# Design review: a minibinder against a Serratia phage tail fiber assembly protein

The surface covered by the binder was a patch of loops, bordered by short stretches of helix and strand, on a Caudovirales tail fiber assembly protein from Serratia. It offered a tryptophan, several aliphatic side chains and backbone groups available for hydrogen bonding. The structures and outcomes here were all computed, with each verdict resting on a modelled interface and none on an experiment.

Target sequence: MQHIKNLKRYTPEELFLGENVIYLQDDNGIDWYAAQKLFSPDTVKLAYDESGIICAINSDVSMLWPIGLSVIELNPTKLPKRCLANGEWVFDGKKVSQRIYSAEERMASAEARKNELLASAGKAVAPLQDAVDLDMATEAEKALLADWKKYRVTVNRLDMSAPEINWPVVPGL

Starting design, 64 residues: GPSKKQREIYKMLPEVVKELKKKYPGLTVLQLFQKFMKDVGTESLNSKEQSSIYIKFYEAYEAA

Predicted starting complex, target first:
């Protein structure tokens, strides 16, 4: 079972893959492209960051480019069935487990989502509002504008510190 | 030469990188690249291809 730690950019003495490649080496000076053949074809490969958060998963190690990351191979039976490279899963040096978020981390994530939804709603509102302002809006555009404005007000008023956040349905679905 | 998928990615980079820098001003170029690659999907891109895409991504970042 291979474990390649802290892959960082380096310049090899010979550019054996050419000049349009960024070369990576681990803490022991092992080149990433050469190390790929040391991995078993029958294992799952996980790329994880310095906090242990899993950033990539693949059975084919040649499909990973783990700059700034560590890579470990595991027996597939050791990977939880629902594990995805979605920021929800952590490798602790032995096992993969689902990440547990503090109340502060959950609130920060919710705030980021709120800001994304408000920005998206603003982009949807702008051309509809222009059409209304220029007396060019269809009845459908006026209705859609009202729906987006109601949505945006609702999202803005959500309490990100609440234990459950009721995200409204996006207009036009 | 680059693949069809790589060429498609390269065409979108100037605009996408500009938007990513604006949306996430506190993130490093590498963090922005990781977000971009997660969005476009890497299932058909090997290590060498992803490395070459990062070079083009970095050039677009410097130009933005």
């Amino acid at each position: 079972m291979q474990h390649i730690k802290n892959l960082k950019r380096y310049t090899p003495e010979e550019l054996f893959l050419g000049e349009n490649v960024i070369y990576l080496q681990d803490d022991n000076g092992i080149d990433w492209y050469a190390a790929q053949k040391l991995f078993s074809p029958d294992t799952v490969k996980l790329a994880y960051d310095e906090s242990g958060i899993i950033c990539a998963i693949n059975s084919d190690v040649s499909m990973l480019w783990p700059i700034g990351l560590s890579v470990i191979e595991l027996n597939p039976t050791k990977l939880p069935k629902r594990c995805l490279a979605n920021g929800e899963w952590v490798f602790d040096g032995k096992k993969v487990s689902q990440r547990i978020y503090s109340a502060e981390e959950r609130m920060a994530s919710a705030e980021a989502r709120k800001n994304e939804l408000l920005a998206s709603a603003g982009k949807a509102v702008a051309p509809l509002q222009d059409a209304v302002d220029l007396d060019m809006a269809t009845e459908a555009e006026k209705a859609l504008l009202a729906d987006w404005k109601k949505y945006r007000v609702t999202v803005n008023r959500l309490d990100m510190s609440a234990p459950e956040i009721n995200w409204p349905v996006v207009p036009g679905l | 030469g680059p693949s069809k998928k790589q060429r498609e990615i390269y065409k979108m980079l100037p605009e996408v990188v500009k938007e990513l820098k604006k949306k996430y001003p506190g993130l490093t170029v590498l963090q922005l690249f990781q977000k971009f690659m997660k969005d476009v999907g890497t299932e058909s891109l090997n290590s060498k291809e992803q490395s070459s895409i990062y070079i083009k991504f970095y050039e677009a970042y410097e130009a933005a």

The binder began with its second and third helices against this patch. From the second helix, L30 lay on target I67, F33 lay on target W65, and K38 hydrogen-bonded to the backbone of target A85. The third helix ran past target N20, V21 and I22 on one side and target S62 through W65 on the other. Each step made one or more replacements in the current lead, the best design up to that point, and was compared with it.

## The two contact helices

Step 1 combined K38->R, S44->N and Y54->R, and the variant was predicted to bind far worse. The model could not place it on the target with confidence. Binder Y54 had rested on target I22 and W65, a nonpolar setting that probably suits an aromatic ring better than a charged arginine. However, binder K38, with its bond to the target A85 backbone, and S44, which grazed target M63, changed too, so no single replacement could be blamed.

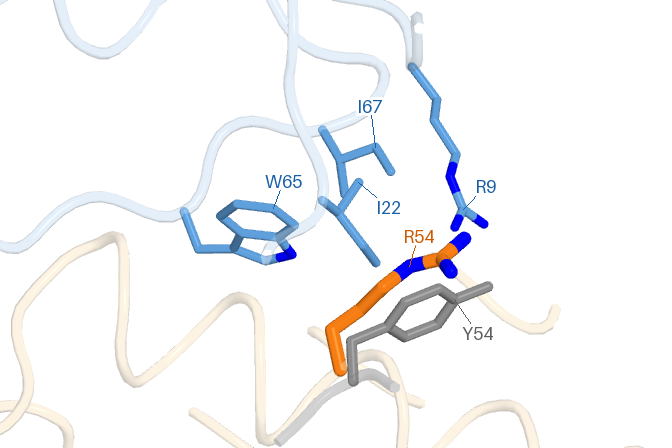
Y54->R near target I22, W65 and I67, with the old side chain in gray, the new one in orange and target residues in blue. These views use one predicted model apiece and draw its polar contacts as dashes; the text follows the consensus of the predictions, so the two can differ.

In step 2, S47->R was predicted to be strongly deleterious, and no reliable pose emerged. The small binder serine, at the start of the third helix, had been closely surrounded. It hydrogen-bonded to target W32 and Q36 and to the backbone of target S62 and L64, and it lay against target Y33. An arginine probably could not fit where the two chains came so close.

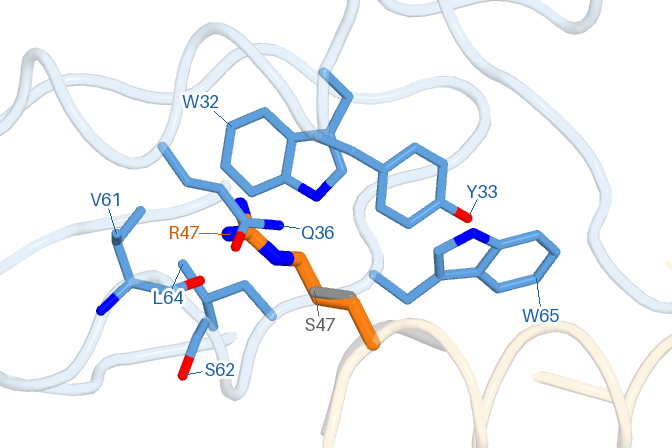
S47->R laid onto the earlier pose, among target W32, Y33, Q36, S62 and L64.

Step 3 made K48->A, which was predicted to bind better and became the current lead. The binder lysine had leaned on target V21, whereas the alanine only brushed target V21 and Y33. Added contact therefore did not explain the gain. Alanine favors helices, and removing a flexible, charged side chain from beside a nonpolar patch may also have helped.

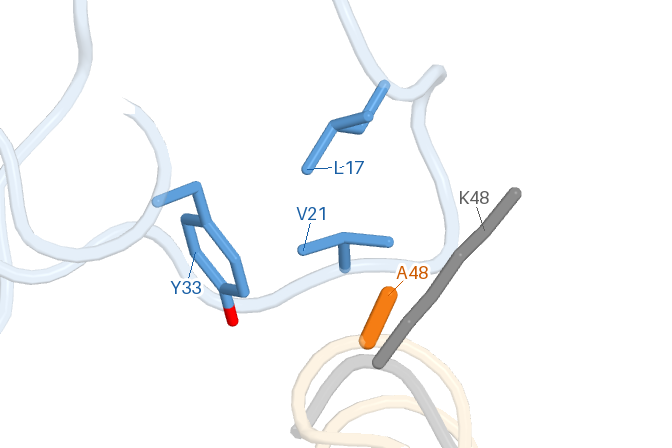
K48->A beside target L17, V21 and Y33.

K38->V, in step 4, gave a design predicted to bind much worse, with no dependable placement on the target. In the current lead, binder K38 no longer held any steady target contact, so a lost interaction did not account for the result. Valine is less comfortable in a helix than lysine, which might have mattered, but the cause remained unclear.

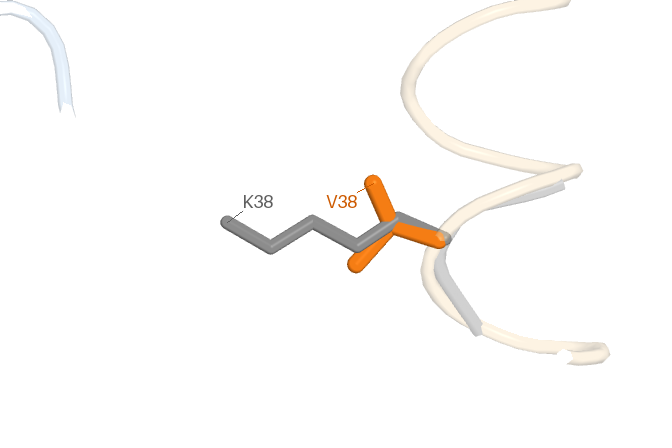
K38->V laid onto the earlier pose, with no target residue close enough to be drawn.

Step 5 introduced L45->F, Q50->D and I55->S, a set predicted to be highly deleterious. The binder's position became uncertain. Binder Q50 had bonded to the backbone of target M63 while lying on target W65, and aspartate is shorter, charged and unable to donate that kind of hydrogen bond. Binder I55 had covered target N20, V21 and I22, which serine would do poorly. Either change could have contributed, as could the phenylalanine at binder 45, where leucine had only skimmed target M63.

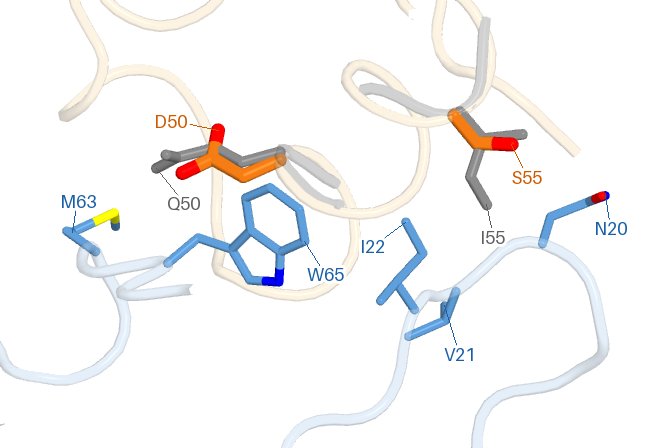
Q50->D and I55->S laid onto the earlier pose, with target N20, V21, I22, M63 and W65.

With S47->G in step 6, the design was predicted to bind better, and it took over as the current lead. Glycine gave up the serine's contact with target Y33 and its side-chain hydrogen bonds to target Q36 and the S62 and L64 backbone. Only the main-chain bond to target S62 remained. Taken with the arginine result, this suggested that room for a close backbone approach mattered more at binder 47 than the serine's polar contacts.

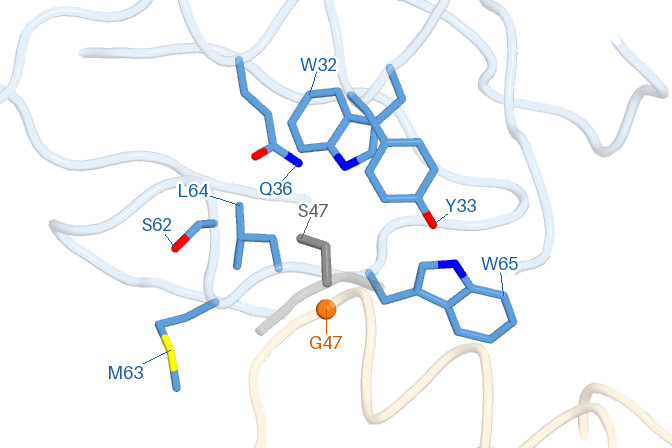
S47->G near target Y33, Q36, S62 and L64.

Step 7 brought together K38->V, G47->N and I55->M, and predicted binding was far worse, with no trustworthy pose. Asparagine put bulk back where binder G47 met the backbone of target S62, consistent with crowding. Methionine replaced the branched binder side chain that had lain over target N20, V21 and I22. Because the valine had already been costly alone, this variant said little about either of its companions.

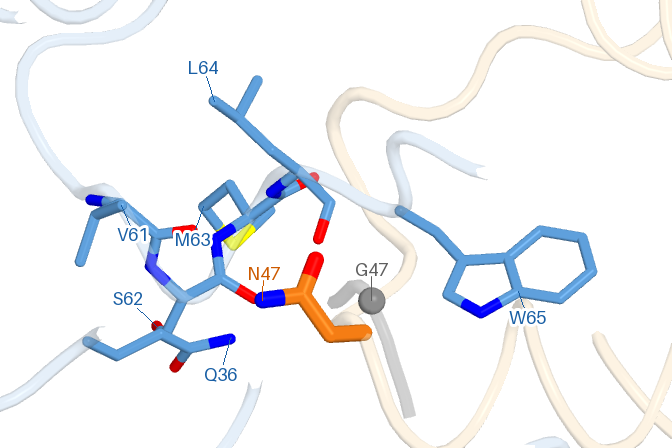
G47->N laid onto the earlier pose, near target Q36, S62, M63 and L64.

Step 8 tested K38->V by itself on the lead that now carried G47, and it was predicted to be strongly deleterious. As before, the binder lysine had no stable target partner to lose, yet the model could not settle on a pose for the valine variant. The contacts again offered no explanation.

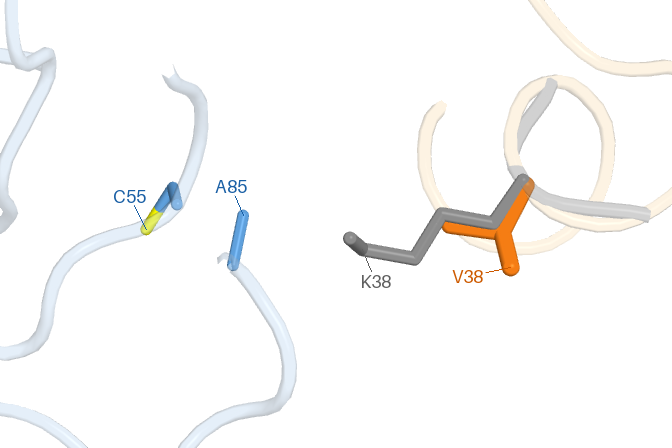
K38->V laid onto the earlier pose, near target C55 and A85.

## The connecting loop and the helix positions beside it

In step 9, E43->F, L45->I and S51->I together were predicted to bind much worse, leaving the binding mode unresolved. Binder E43 and L45, in the loop between the contact helices, had made only glancing contact with target M63. Binder S51 had hydrogen-bonded to the backbone of target I22 and touched target W65. Isoleucine's side chain cannot supply that bond and might have left a backbone group covered but unpaired, although the loop changes could also have been responsible.

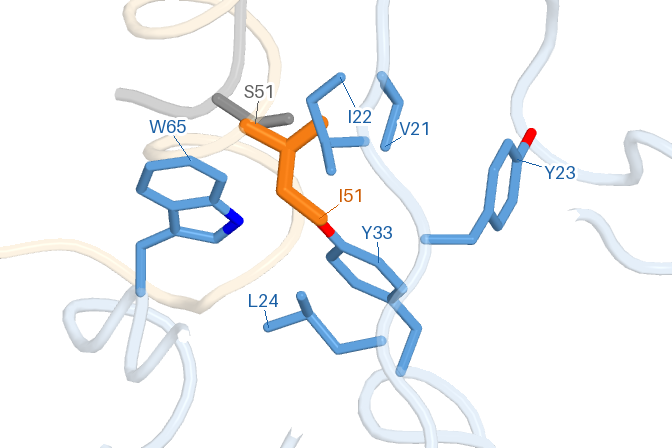
S51->I laid onto the earlier pose, near target V21, I22, Y33 and W65.

N46->S, in step 10, was predicted to be neutral and was not kept. Both side chains lay at the fringe of target S62 and M63. Asparagine and serine are also both good at capping the start of a helix, so the exchange plausibly changed little within the binder.

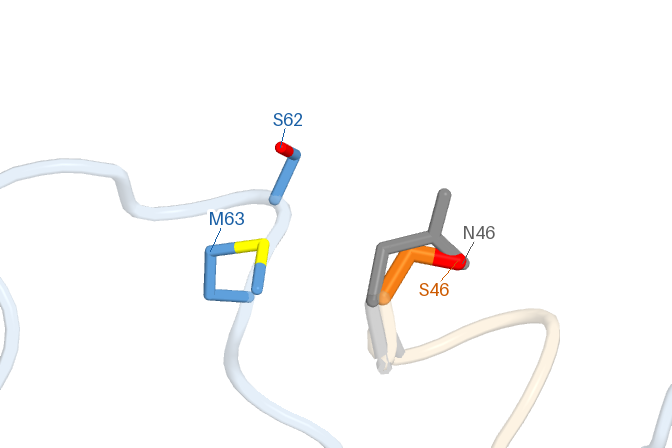
N46->S beside target S62 and M63.

Step 11 combined K38->V, E43->Q and S51->Q. This design was predicted to bind far better, and all three replacements passed into the current lead. Binder V38 nestled against target C55 and N86, where the lysine had lacked a steady partner. Binder Q43 hydrogen-bonded to the backbone of target I57, whereas the glutamate had only grazed target M63. Binder Q51 kept the serine's bond to the target I22 backbone, added one to the target N20 backbone, and lay along target V21, I22 and W65. Glutamine suits such a site because its amide can pair with backbone groups while its methylenes cover nonpolar surface.

Other contacts shifted as well. Binder F33 reached target I67, and binder Q34 bonded to that residue's backbone and lay on target L69. Meanwhile, binder S52 lost its bond to the target N20 backbone, and binder I55 left target N20 and V21. Since the valine alone had twice been predicted to be deleterious, its fit here apparently depended on one or both glutamines. Neither glutamine was tested alone, so the gain belonged to the combination.

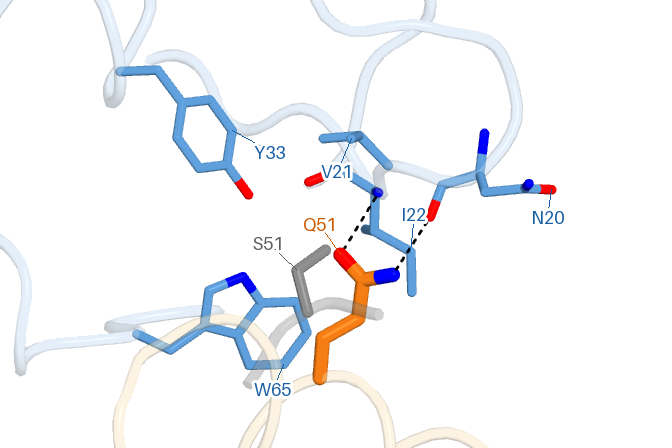
S51->Q with target N20, V21, I22, Y33 and W65.

For V38->I in step 12, predicted binding was essentially unchanged, and the valine stayed. The binder isoleucine preserved the contacts with target C55 and N86 and extended to target G87. The site seemed to accept either branched side chain in this setting, with no evident reward for the extra carbon.

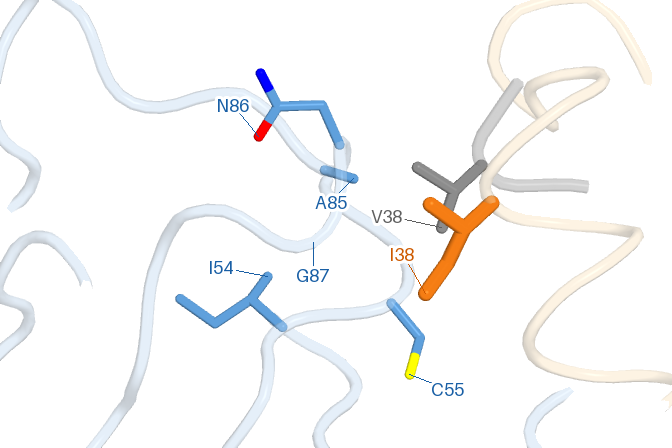
V38->I near target C55, N86 and G87.

## The surface around target M63, W65 and I67

Step 13 made Y54->N, and the design was predicted to bind far worse. The binder tyrosine had spanned target I22, W65 and I67. Asparagine touched only target W65, and the binder adopted a different pose. The broad ring probably tied the two target loops into one contact surface, which a short polar side chain could not do. This agreed with the arginine variant in step 1.

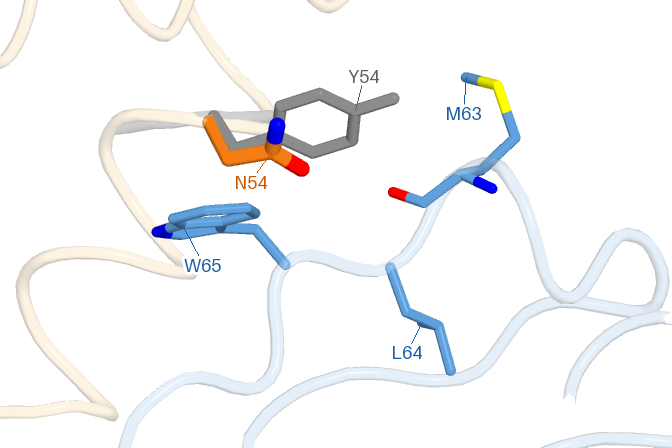
Y54->N with the old binder laid onto the new pose, near target M63, L64 and W65.

The replacements in step 14, L30->A, N46->F and Q51->N, were jointly predicted to be highly deleterious. Binder A30 still met target I67 but lost the leucine's contact with target G68. Binder N51 kept the backbone bond to target I22 and the contacts with target I22 and W65, but no longer reached target N20 or V21. Binder F46 gained firmer contact with target M63. The shortened side chains were plausible causes, though the phenylalanine may also have disturbed the start of the helix.

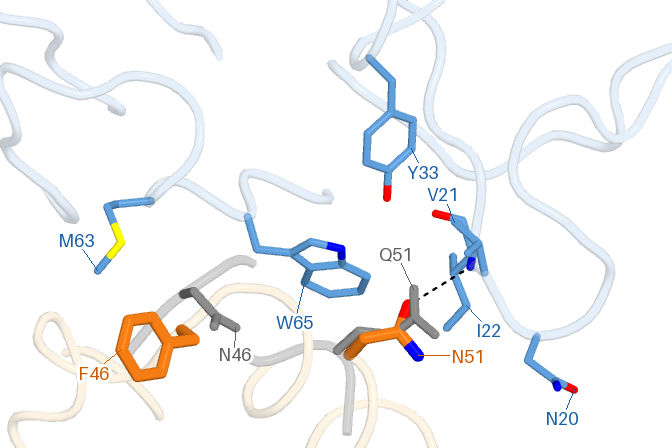
Q51->N and N46->F near target N20, V21, I22, M63 and W65.

Q34->G, in step 15, was predicted to bind much worse, and the model found no convincing placement. Glycine removed the binder side chain that had bonded to the backbone of target I67 and rested on target L69. It may also have loosened the second helix. Unlike the serine at binder 47, this side chain appeared to be worth the space it occupied.

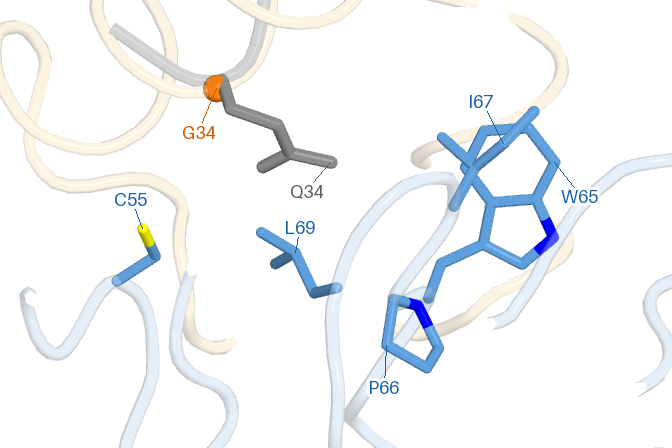
Q34->G laid onto the earlier pose, near target W65, P66, I67 and L69.

Step 16 tried S44->R, which was predicted to be neutral and left the current lead in place. Arginine, like serine, made only slight contact with target M63. This binder loop position probably had enough open space around it to accommodate a long, charged side chain.

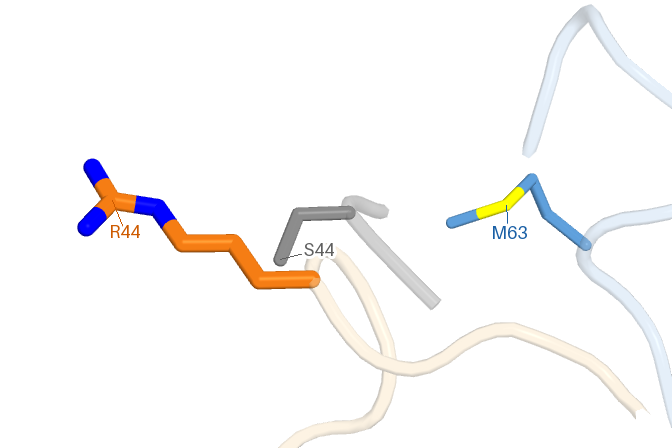
S44->R beside target M63.

In step 17, F33->M gave far worse predicted binding. The binder phenylalanine had lain against target W65 and I67, whereas methionine lost the tryptophan and scarcely reached the isoleucine. Both side chains are hydrophobic, so the size and flat shape of the ring were probably what this surface required.

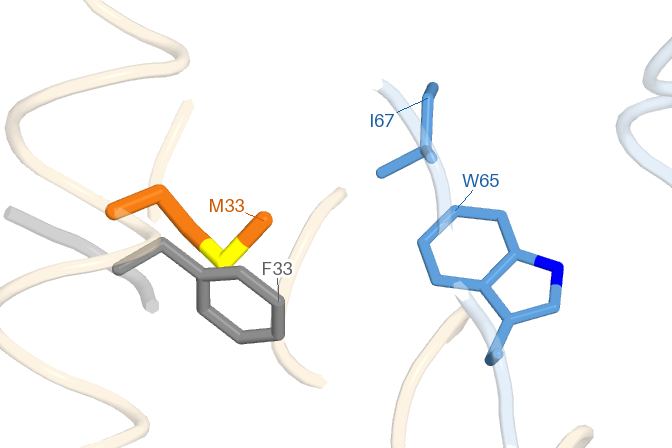
F33->M near target W65 and I67.

Step 18 applied N46->S to the current lead, and the replacement was predicted to be neutral. Binder 46 stayed at the margin of target S62 and M63 with either side chain, matching step 10 despite the intervening changes. The asparagine was retained.

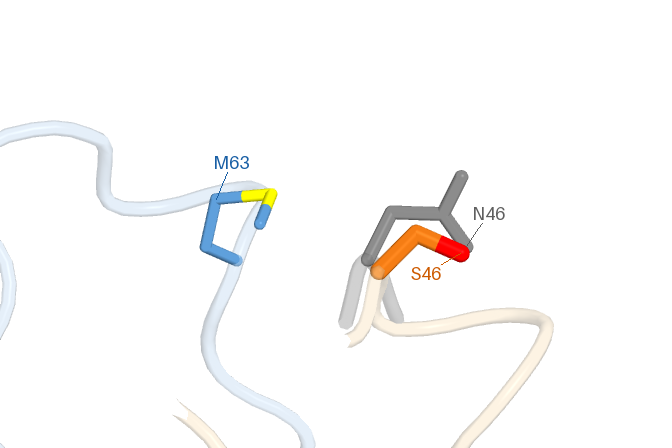
N46->S beside target M63.

## The assembled interface

The best design overall came from step 11 and carried K38->V, E43->Q, S47->G, K48->A and S51->Q. It was predicted to bind far better than the starting design, and its interface was modelled with confidence.

Final design: GPSKKQREIYKMLPEVVKELKKKYPGLTVLQLFQKFMVDVGTQSLNGAEQQSIYIKFYEAYEAA

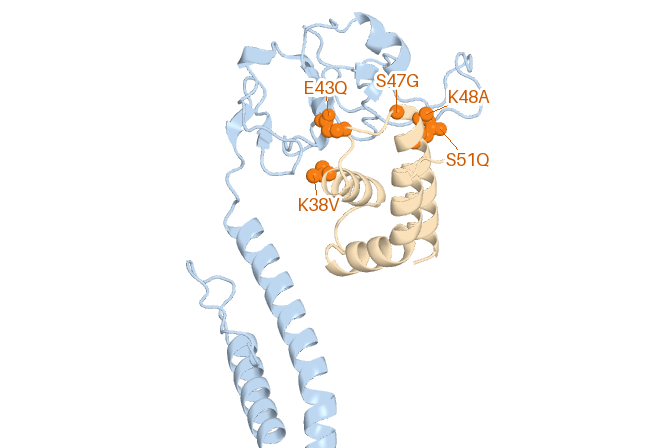
The whole final complex, with the target in pale blue, the binder in pale orange and the side chains that differ from the start as orange spheres.

## What this target wants from a binder

The predictions favored aromatic rings at binder 33 and 54, covering target W65 and I67, with Y54 also reaching target I22. Around this center, they favored side chains that both packed and hydrogen-bonded to the target's backbone: binder Q34 at target I67 and L69, and binder Q51 at target N20 through I22. Binder Q50 played a similar part at target M63 and W65, and binder L30 and I55 added nonpolar cover, but these three were changed only in combinations. The bond from binder Q31 to target E50 went untested.

Small residues were favored at the start of the binder's third helix, with glycine at 47 against target S62 and alanine at 48. Valine or isoleucine at binder 38 suited target C55 and N86, but only in designs that also carried Q43, bonded to the target I57 backbone, and Q51. Binder 44 tolerated arginine and binder 46 tolerated serine, without predicted gain. The predictions argued against bulk at binder 47, against giving up either aromatic ring or the side chain at 34, and against installing V38 without the glutamines that accompanied it.